# Reading a minibinder interface on a Panacea domain protein

The target is an antitoxin SocA-like Panacea domain-containing protein from an unclassified Mesorhizobium, with this sequence: MPYVDSRAIANWFIKRARRDGGRALSNMQLQKLVYFAHGWNMALHRHPLIRDEVQAWEFGPVIPTLYRALAPWGPDPVTQPIDAPRENLEPNERDVLEQVYAAYADYPASTLSSLTHRRGTPWERVFEPGRRGVVIPDNVIADYFSGLAEKR

The starting design is a 92-residue minibinder: MKKYERRPLTEEEFERLMKELEEFGEEILKKAEKFGKEKIKSILERVFDKLREKGGEILDEMEFMMIFYSELRKLLEENGISYADFFNEVSE

This is the structural model for those sequences.
């Protein structure tokens, strides 16, 4: 399966939220939703979802390419799709996105960040105070989410 | 036209972020009994005070959230509370 641009995944969530009573998600919420989708896709389908790098920032996992693309919105909810390549999502990828949306979209960004700060999470394992931009490797993410899938 | 650019938070943006974090703090307190509710409340109030001190110096949302989490970690650890243990308890 080909890797997908993180902006296309964010656009999927933006459009999905609009169908959900006109909901709008912030940059920081979208960072976490796309990150969770990436992790769950690896756990459930054994393949990375996004081609973009995930990094450990102070407030949790961030996809810097996506962060910069959403930065013009500041802290405001993102109400329109951003520029992104057109992507054809596989049915199993769309299933992951729906499940992630259902599980996480109702939470504020701070709550989503707190989930990523727990002991043993990919972020917690690599984050170093005072060091920005440490990469969170896909295998660390995959291992964590695969462990969560086994406990269900 | 929206372009990537770091810019200072507006007063409205700052207050909205503060309100969100204050609501988050209230949720944390409900789950923080193990660590001492008054101690955690005091720590959170000091974190919020730090953000207010920085107010007009904060360039963007990224810096705002970096200050929040780094100050929270510092104060938890100064009070003998493991950051990871804290978030295990309060994040469900």
């Amino acid at each position: 399966m080909p890797y997908v641009d993180s902006r296309a995944i964010a656009n999927w969530f933006i459009k999905r939220a609009r169908r959900d009573g006109g909901r709008a998600l912030s940059n920081m919420q979208l960072q976490k939703l796309v990150y969770f989708a990436h992790g769950w896709n690896m756990a459930l389908h054994r393949h990375p979802l996004i081609r973009d790098e995930v990094q450990a920032w102070e407030f949790g996992p961030v996809i810097p390419t996506l962060y910069r693309a959403l930065a013009p919105w500041g802290p405001d909810p993102v109400t329109q799709p951003i520029d992104a390549p057109r992507e054809n999502l596989e049915p199993n990828e769309r299933d992951v996105l729906e499940q992630v949306y259902a599980a996480y979209a109702d939470y504020p960004a701070s709550t989503l960040s707190s989930l990523t700060h727990r002991r043993g999470t990919p972020w917690e394992r690599v984050f170093e105070p005072g060091r920005r931009g440490v990469v969170i490797p896909d295998n660390v993410i995959a291992d964590y989410f695969s462990g969560l899938a086994e406990k269900r | 036209m929206k372009k990537y650019e770091r810019r200072p938070l507006t007063e409205e943006e700052f207050e909205r972020l503060m309100k969100e974090l204050e609501e988050f703090g209230e949720e944390i307190l409900k789950k923080a009994e193990k660590f001492g509710k008054e101690k955690i409340k005091s720590i959170l109030e000091r974190v919020f005070d730090k953000l207010r001190e920085k107010g007009g110096e904060i360039l963007d949302e990224m810096e705002f959230m970096m200050i929040f989490y780094s100050e929270l970690r510092k104060l938890l650890e100064e009070n003998g509370i493991s950051y990871a243990d804290f978030f295990n308890e309060v994040s469900e």

The site includes target loops around Trp57–Phe59 and Pro75–Asp76, a helical patch at Met28, and a largely helical stretch from Ser110 to Arg119. The binder faces it mainly with helices 1, 3 and 4. All structures and outcomes here are computed, so even a plausible binding effect remains a prediction.

Every replacement is in the binder. Each variant is built on and compared with the current lead, initially the starting design.

## 1. Ala84Glu + Asn88Ala

What happens when helix 4 gains an acid and loses an amide?

Result: The variant is far less likely to bind, by the model, and is dropped. In the lead, Ala84 rests against target Arg119 and Glu124, while Asn88 hydrogen-bonds with target Arg118 and Arg119. The variant has no reliable pose. Repulsion from target Glu124 or the loss of the amide could be responsible.

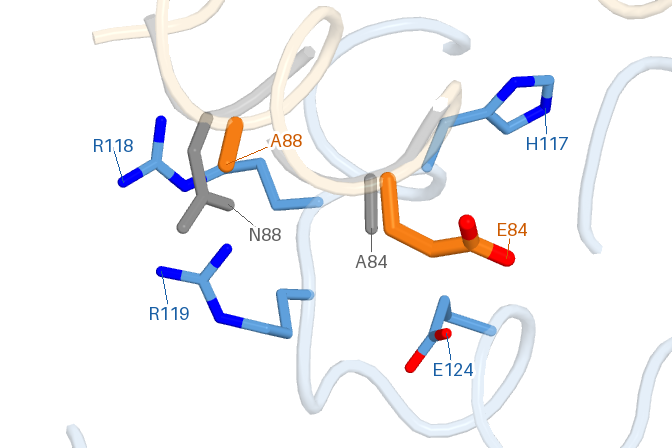
Ala84Glu + Asn88Ala, overlaid on the earlier pose near target Arg118, Arg119 and Glu124, with old side chains gray, new ones orange and target residues blue. Throughout, dashed lines are the polar contacts of just the one model drawn; the text counts only contacts that most of the models share.

## 2. Ser91Lys

How does a long, basic side chain fare near the end of helix 4?

Result: Predicted affinity falls steeply, and the lead stands. Ser91 sits against target Ser114 and Leu115 and hydrogen-bonds to target Arg118. With lysine, the model cannot place the binder confidently. The side chain is probably too long, and its charge unwelcome beside an arginine.

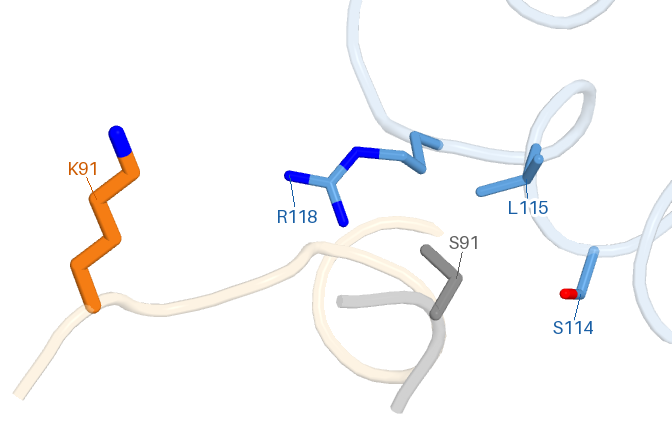
Ser91Lys, overlaid on the earlier pose beside target Ser114, Leu115 and Arg118.

## 3. Phe24Ala + Asp85Tyr

What follows from removing a ring on helix 1 and adding one on helix 4?

Result: This variant badly underperforms in silico and is set aside. Phe24 covers target Ser110 and Ser114, and Asp85 forms a salt bridge with target Arg119. Alanine offers little surface and tyrosine no charge. No dependable pose emerges, so their effects cannot be separated.

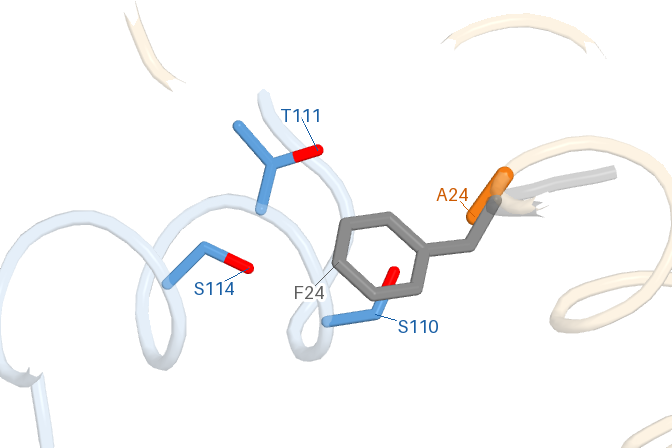
Phe24Ala with target Ser110, Thr111 and Ser114.

## 4. Tyr4Phe + Leu9Ile

How do two conservative replacements in the N-terminal loop compare?

Result: The variant is predicted to bind worse and is not kept. Phe4 lies against target Arg68 and Ala71 just as tyrosine does, but Ile9 loses leucine's steady contact with target Pro75. Isoleucine's different branching may explain the decline, though neither change is tested alone.

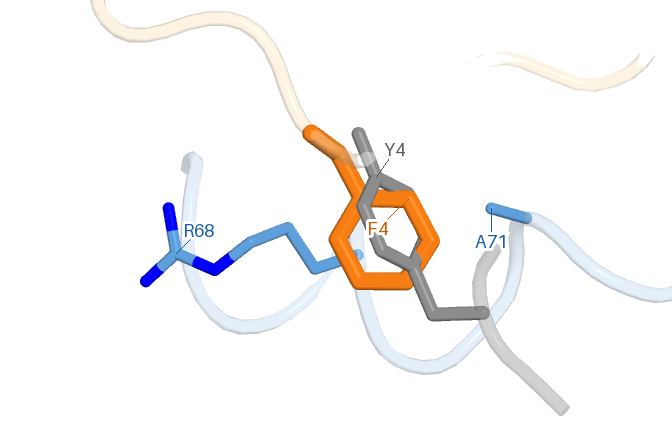
Tyr4Phe beside target Arg68 and Ala71, with the old binder laid onto the new pose.

## 5. Tyr69Phe

What is the effect of removing a hydroxyl from helix 3?

Result: Predicted affinity rises, and this variant becomes the current lead. Tyr69 contacts target Glu58, Phe59 and His117. Phenylalanine keeps the last two and trades Glu58 for target Ser113. The plain ring may settle better because it has no hydroxyl to bury. Elsewhere, binder Lys2 gains a salt bridge with target Asp76, and binder Glu20 meets target Pro108.

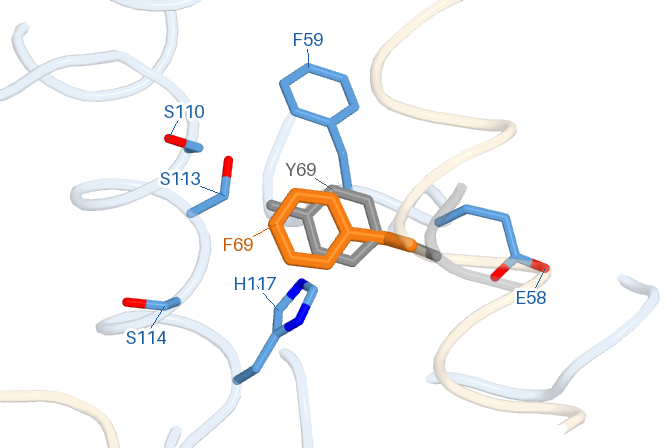
Tyr69Phe among target Glu58, Phe59, Ser113 and His117.

## 6. Glu13Lys + Arg73Tyr

What does a charge reversal on helix 1 do alongside a new ring on helix 3?

Result: The variant is inferior by the score, so the lead is unchanged. Lys13 turns a like-charge pairing with target Asp76 into a salt bridge, but binder Lys2 loses its own bridge there. Tyr73 touches target Phe127 and Pro129, giving up arginine's bridge to target Glu58. The losses may outweigh the gains.

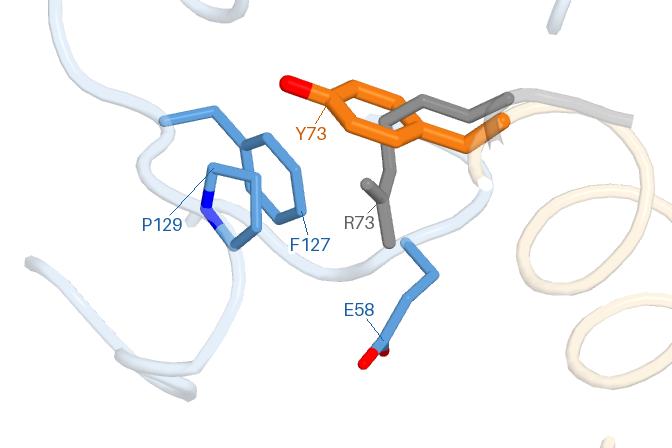
Arg73Tyr near target Glu58, Phe127 and Pro129.

## 7. Met65Phe

How does a rigid ring compare with a flexible chain at this helix 3 position?

Result: Predicted affinity is about level, and Met65 stays. Methionine lies against target Met28 and Phe59, whereas phenylalanine touches target Phe59 and Ser110. The trade appears even, suggesting that either hydrophobic shape can serve.

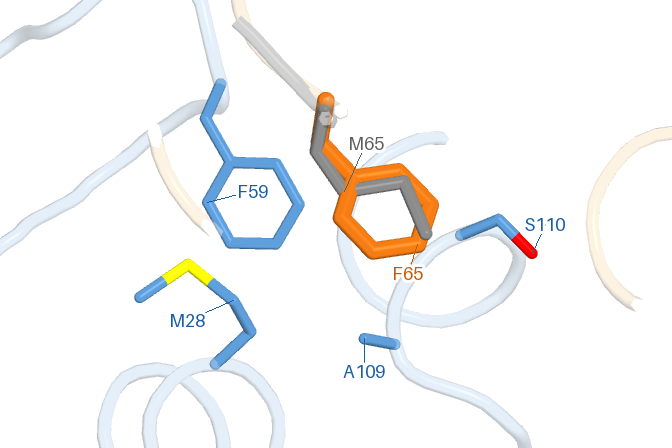
Met65Phe with target Met28, Phe59 and Ser110.

## 8. Glu61Arg + Ser91Val

What comes of arginine early in helix 3 and valine late in helix 4?

Result: The model rates binding far less likely, and both are discarded. Arg61 stays against target Met28 and bonds to the backbone of target Pro75, but loses glutamate's hydrogen bond to target Ser26. Val91 keeps a backbone bond to target Arg118, yet has no hydroxyl for the side-chain bond. Binder Glu20 also loses contacts around target Ala109. Either replacement could be the cause.

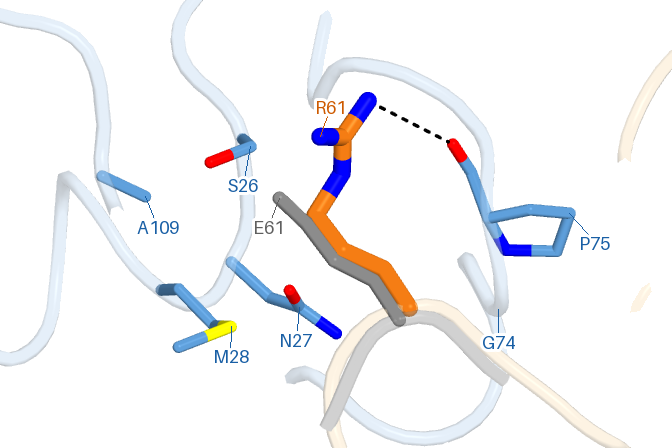
Glu61Arg near target Ser26, Met28 and Pro75.

## 9. Leu9Gln + Glu20Arg

How does a polar residue in the N-terminal loop combine with a charge reversal on helix 1?

Result: The pair is predicted to bind much worse and is left behind. Gln9 has no steady contact where leucine meets target Pro75. Glu20 hydrogen-bonds to the backbone of target Ala109 and Ser110, at the start of a helix where an acid is often welcome. Arg20 abandons these bonds and only grazes target Pro75. Both changes may contribute.

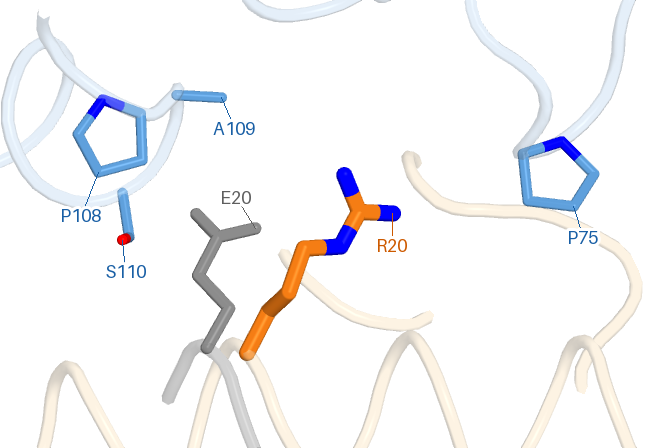
Glu20Arg with target Pro75, Pro108, Ala109 and Ser110.

## 10. Lys2Arg + Glu20Asp

What happens when two side chains in the N-terminal loop and helix 1 change shape but keep their charges?

Result: The variant performs much like the lead in silico and is not adopted. Arg2 retains the bridge to target Asp76 but leaves target Trp73. The shorter Asp20 makes no steady contact. Glu20's hydrogen bonds therefore seem dispensable, and their loss alone is unlikely to explain the previous result.

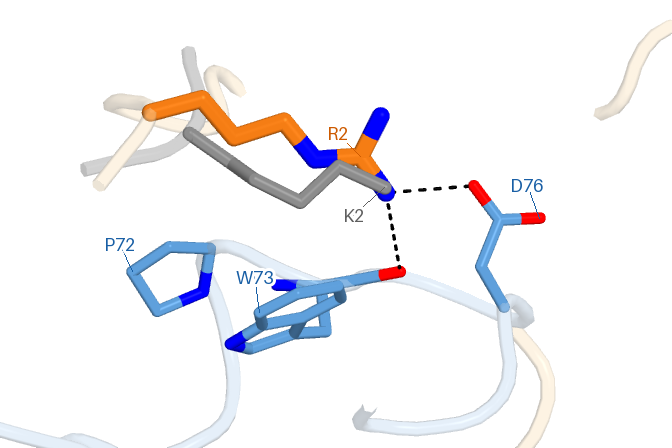
Lys2Arg beside target Pro72, Trp73 and Asp76.

## 11. Phe24Tyr + Asp85Glu

What is the effect of an extra hydroxyl on helix 1 and a longer acid on helix 4?

Result: Predicted affinity falls sharply, and the lead holds. Tyr24 gains a hydrogen bond to target Ser114 but loses contact with target Thr111. Glu85 keeps the bridge to target Arg119, while binder Asn88 stops resting against that arginine. These modest shifts do not readily explain so large a decline.

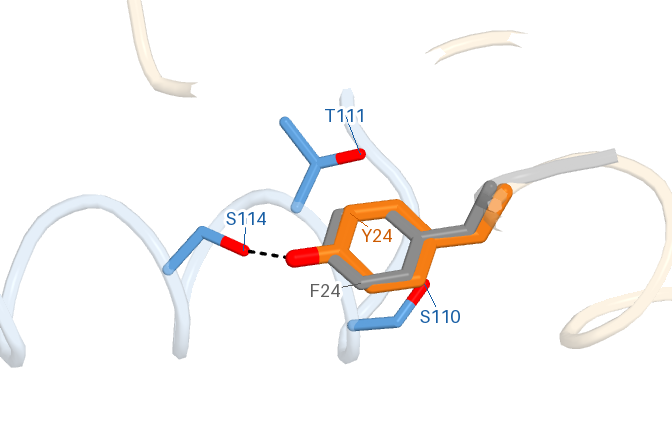
Phe24Tyr against target Ser110, Thr111 and Ser114.

## 12. Lys3Tyr + Met66Leu

How does a ring near the N-terminus fare together with leucine on helix 3?

Result: This variant underperforms in silico and goes no further. Lys3 only brushes target Pro72, and Tyr3 has no steady partner. Met66 spans target Trp57, Glu58 and Phe59, whereas leucine reaches only Phe59. Shorter reach may matter, though the pairing leaves that uncertain.

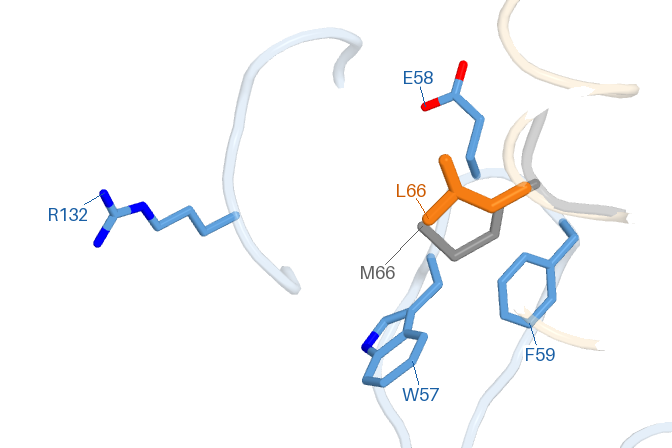
Met66Leu near target Trp57, Glu58, Phe59 and Arg132.

## 13. Phe69Met

What follows when this helix 3 ring becomes a flexible hydrophobic chain?

Result: The variant is far inferior by the score, so Phe69 remains. Methionine touches target Glu58 and Phe59 but loses the ring's contacts with target Ser113 and His117. Both phenylalanine and tyrosine reach His117, suggesting that a broad aromatic face is needed to span this gap.

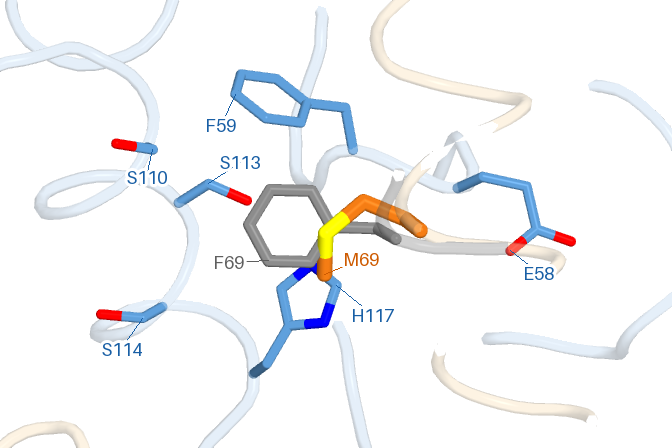
Phe69Met among target Glu58, Phe59, Ser113 and His117.

## 14. Phe24Glu + Asn88Ser

What do an acid on helix 1 and a smaller polar residue on helix 4 bring?

Result: Binding is predicted to be much worse, and neither is kept. Glu24 touches only target Thr111, leaving target Ser110 and Ser114. Ser88 makes backbone-mediated bonds with target Arg118 and Arg119 but loses asparagine's side-chain bond to Arg118. Lost cover on the target helix is a plausible cause, though not an isolated one.

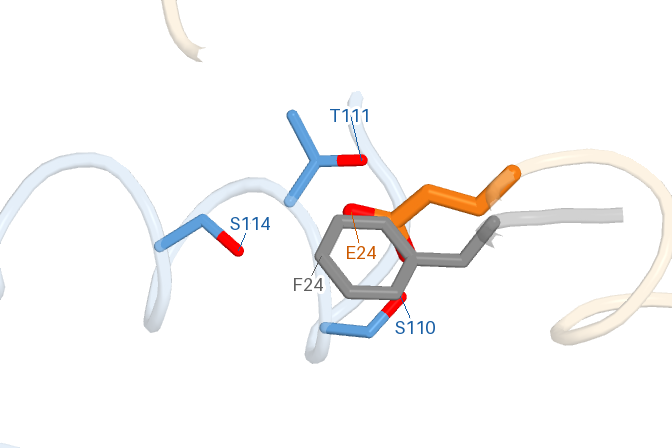
Phe24Glu with target Ser110, Thr111 and Ser114.

## 15. Met66Glu + Ser91Thr

How does an acid on helix 3 combine with an extra methyl group on helix 4?

Result: The variant outperforms the lead in silico and takes its place. Glu66 gives up contacts with target Trp57 and Phe59 but forms a salt bridge with target Arg132. Thr91 stays against target Ser114 and, unlike valine, preserves the side-chain hydrogen bond to target Arg118. The credit belongs to the pair.

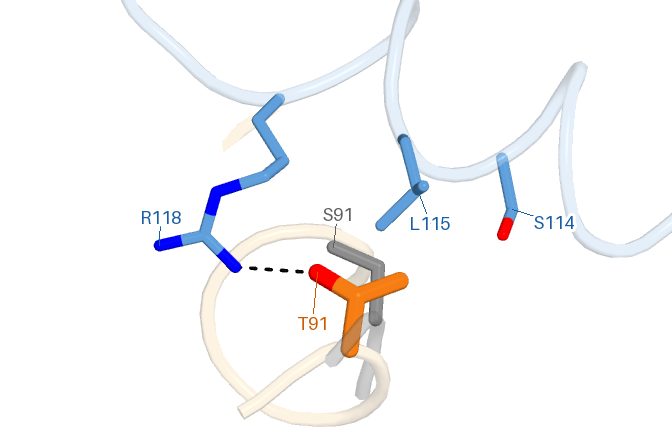
Ser91Thr beside target Ser114, Leu115 and Arg118.

## 16. Glu61Leu

What happens when the acid early in helix 3 becomes hydrophobic?

Result: The predicted chance of binding barely moves, and Glu61 is retained. Leucine rests against target Met28 and Pro75, as glutamate does. This position seems to contribute more through packing than through negative charge.

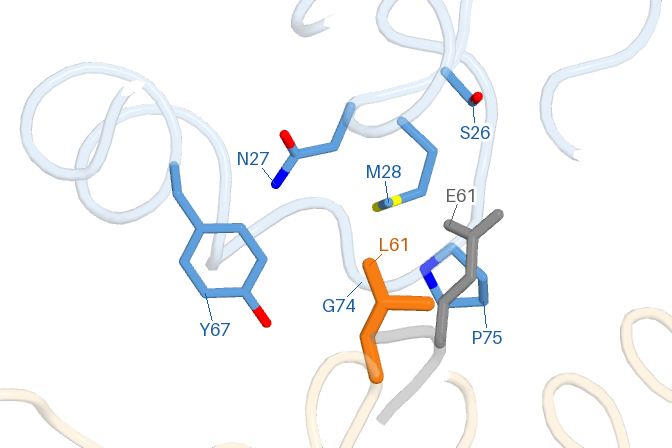
Glu61Leu near target Met28, Gly74 and Pro75.

## 17. Asp85Asn + Glu92Arg

What is the effect of neutralizing an acid on helix 4 and reversing the last residue's charge?

Result: The two designs are comparable by the score, so the lead stays. Asn85 replaces the salt bridge to target Arg119 with a hydrogen bond, which apparently suffices. Binder position 92 hardly reaches target Arg118 with either charge.

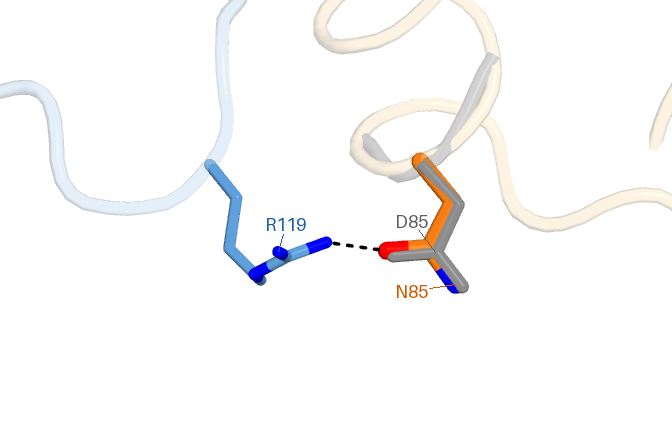
Asp85Asn with target Arg119.

## 18. Leu59Gly + Met62Phe

How does glycine in the loop before helix 3 fare with a ring early in that helix?

Result: The variant is more likely to bind, by the model, and becomes the lead. Binder Phe62 keeps methionine's contacts with target Met28, Trp57, Phe59, Val62 and Tyr67 and adds target Asn27 and Gln31, probably filling this aromatic-lined pocket more fully. Binder position 59 has no steady contact before or after, but glycine could help the loop turn, so its share is unknown.

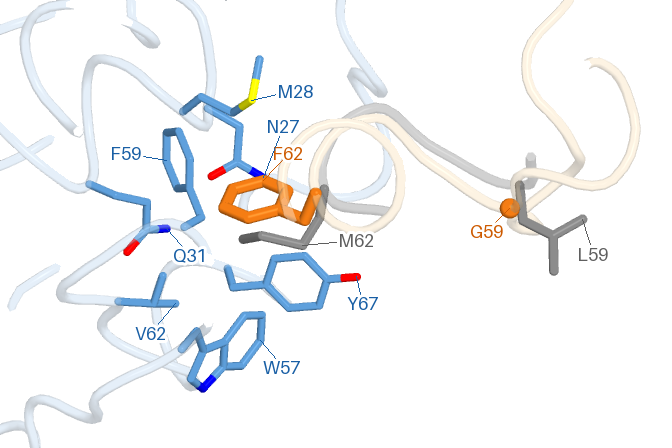
Leu59Gly + Met62Phe with target Asn27, Met28, Gln31, Trp57, Phe59, Val62 and Tyr67.

## The resulting design

The best design carries Leu59Gly + Met62Phe + Met66Glu + Tyr69Phe + Ser91Thr. It is predicted to bind far better than the start, with a confidently modelled interface.

Its sequence is: MKKYERRPLTEEEFERLMKELEEFGEEILKKAEKFGKEKIKSILERVFDKLREKGGEIGDEFEFMEIFFSELRKLLEENGISYADFFNEVTE

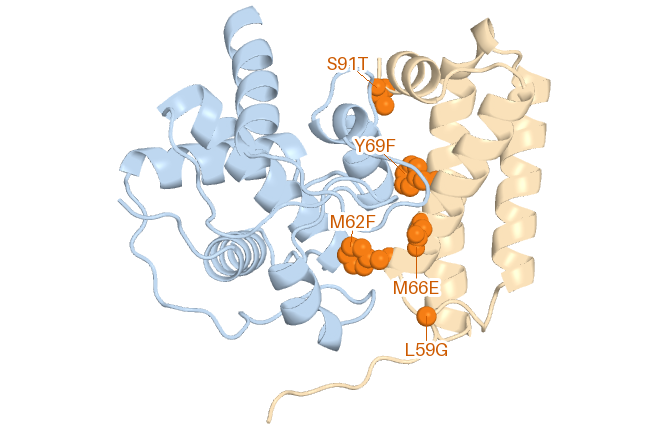
The final complex, with the target pale blue, the binder pale orange and side chains that differ from the start as orange spheres.

## What this target wants from a binder

The predictions favor a hydrophobic face on binder helix 3. Phe62 occupies the pocket by target Trp57, methionine or phenylalanine serves at 65, and Phe69 spans target Phe59 and His117. Position 69 gives the clearest evidence: phenylalanine beats tyrosine and far outranks methionine. Glu66 is carried along, but its bridge to target Arg132 is absent from the final model, so its role is uncertain.

Along target Ser114–Arg119, the model favors compact polar partners on binder helix 4: serine or threonine at 91, asparagine at 88, and aspartate or asparagine at 85. These sit alongside the small Ala84 and Tyr83, which hydrogen-bonds to target His117. Lysine at 91 is the clearest choice to avoid.

Binder Phe24 on the target's Ser110 helix, Leu9 on target Pro75 and Arg73 by target Glu58 look worth keeping, since every variant replacing them scores worse, although always with a second change. Arginine at binder position 20 or 61 deserves similar caution. Overall, the predictions favor well-fitted rings and short polar side chains, and an added hydrogen bond or salt bridge does not guarantee a gain.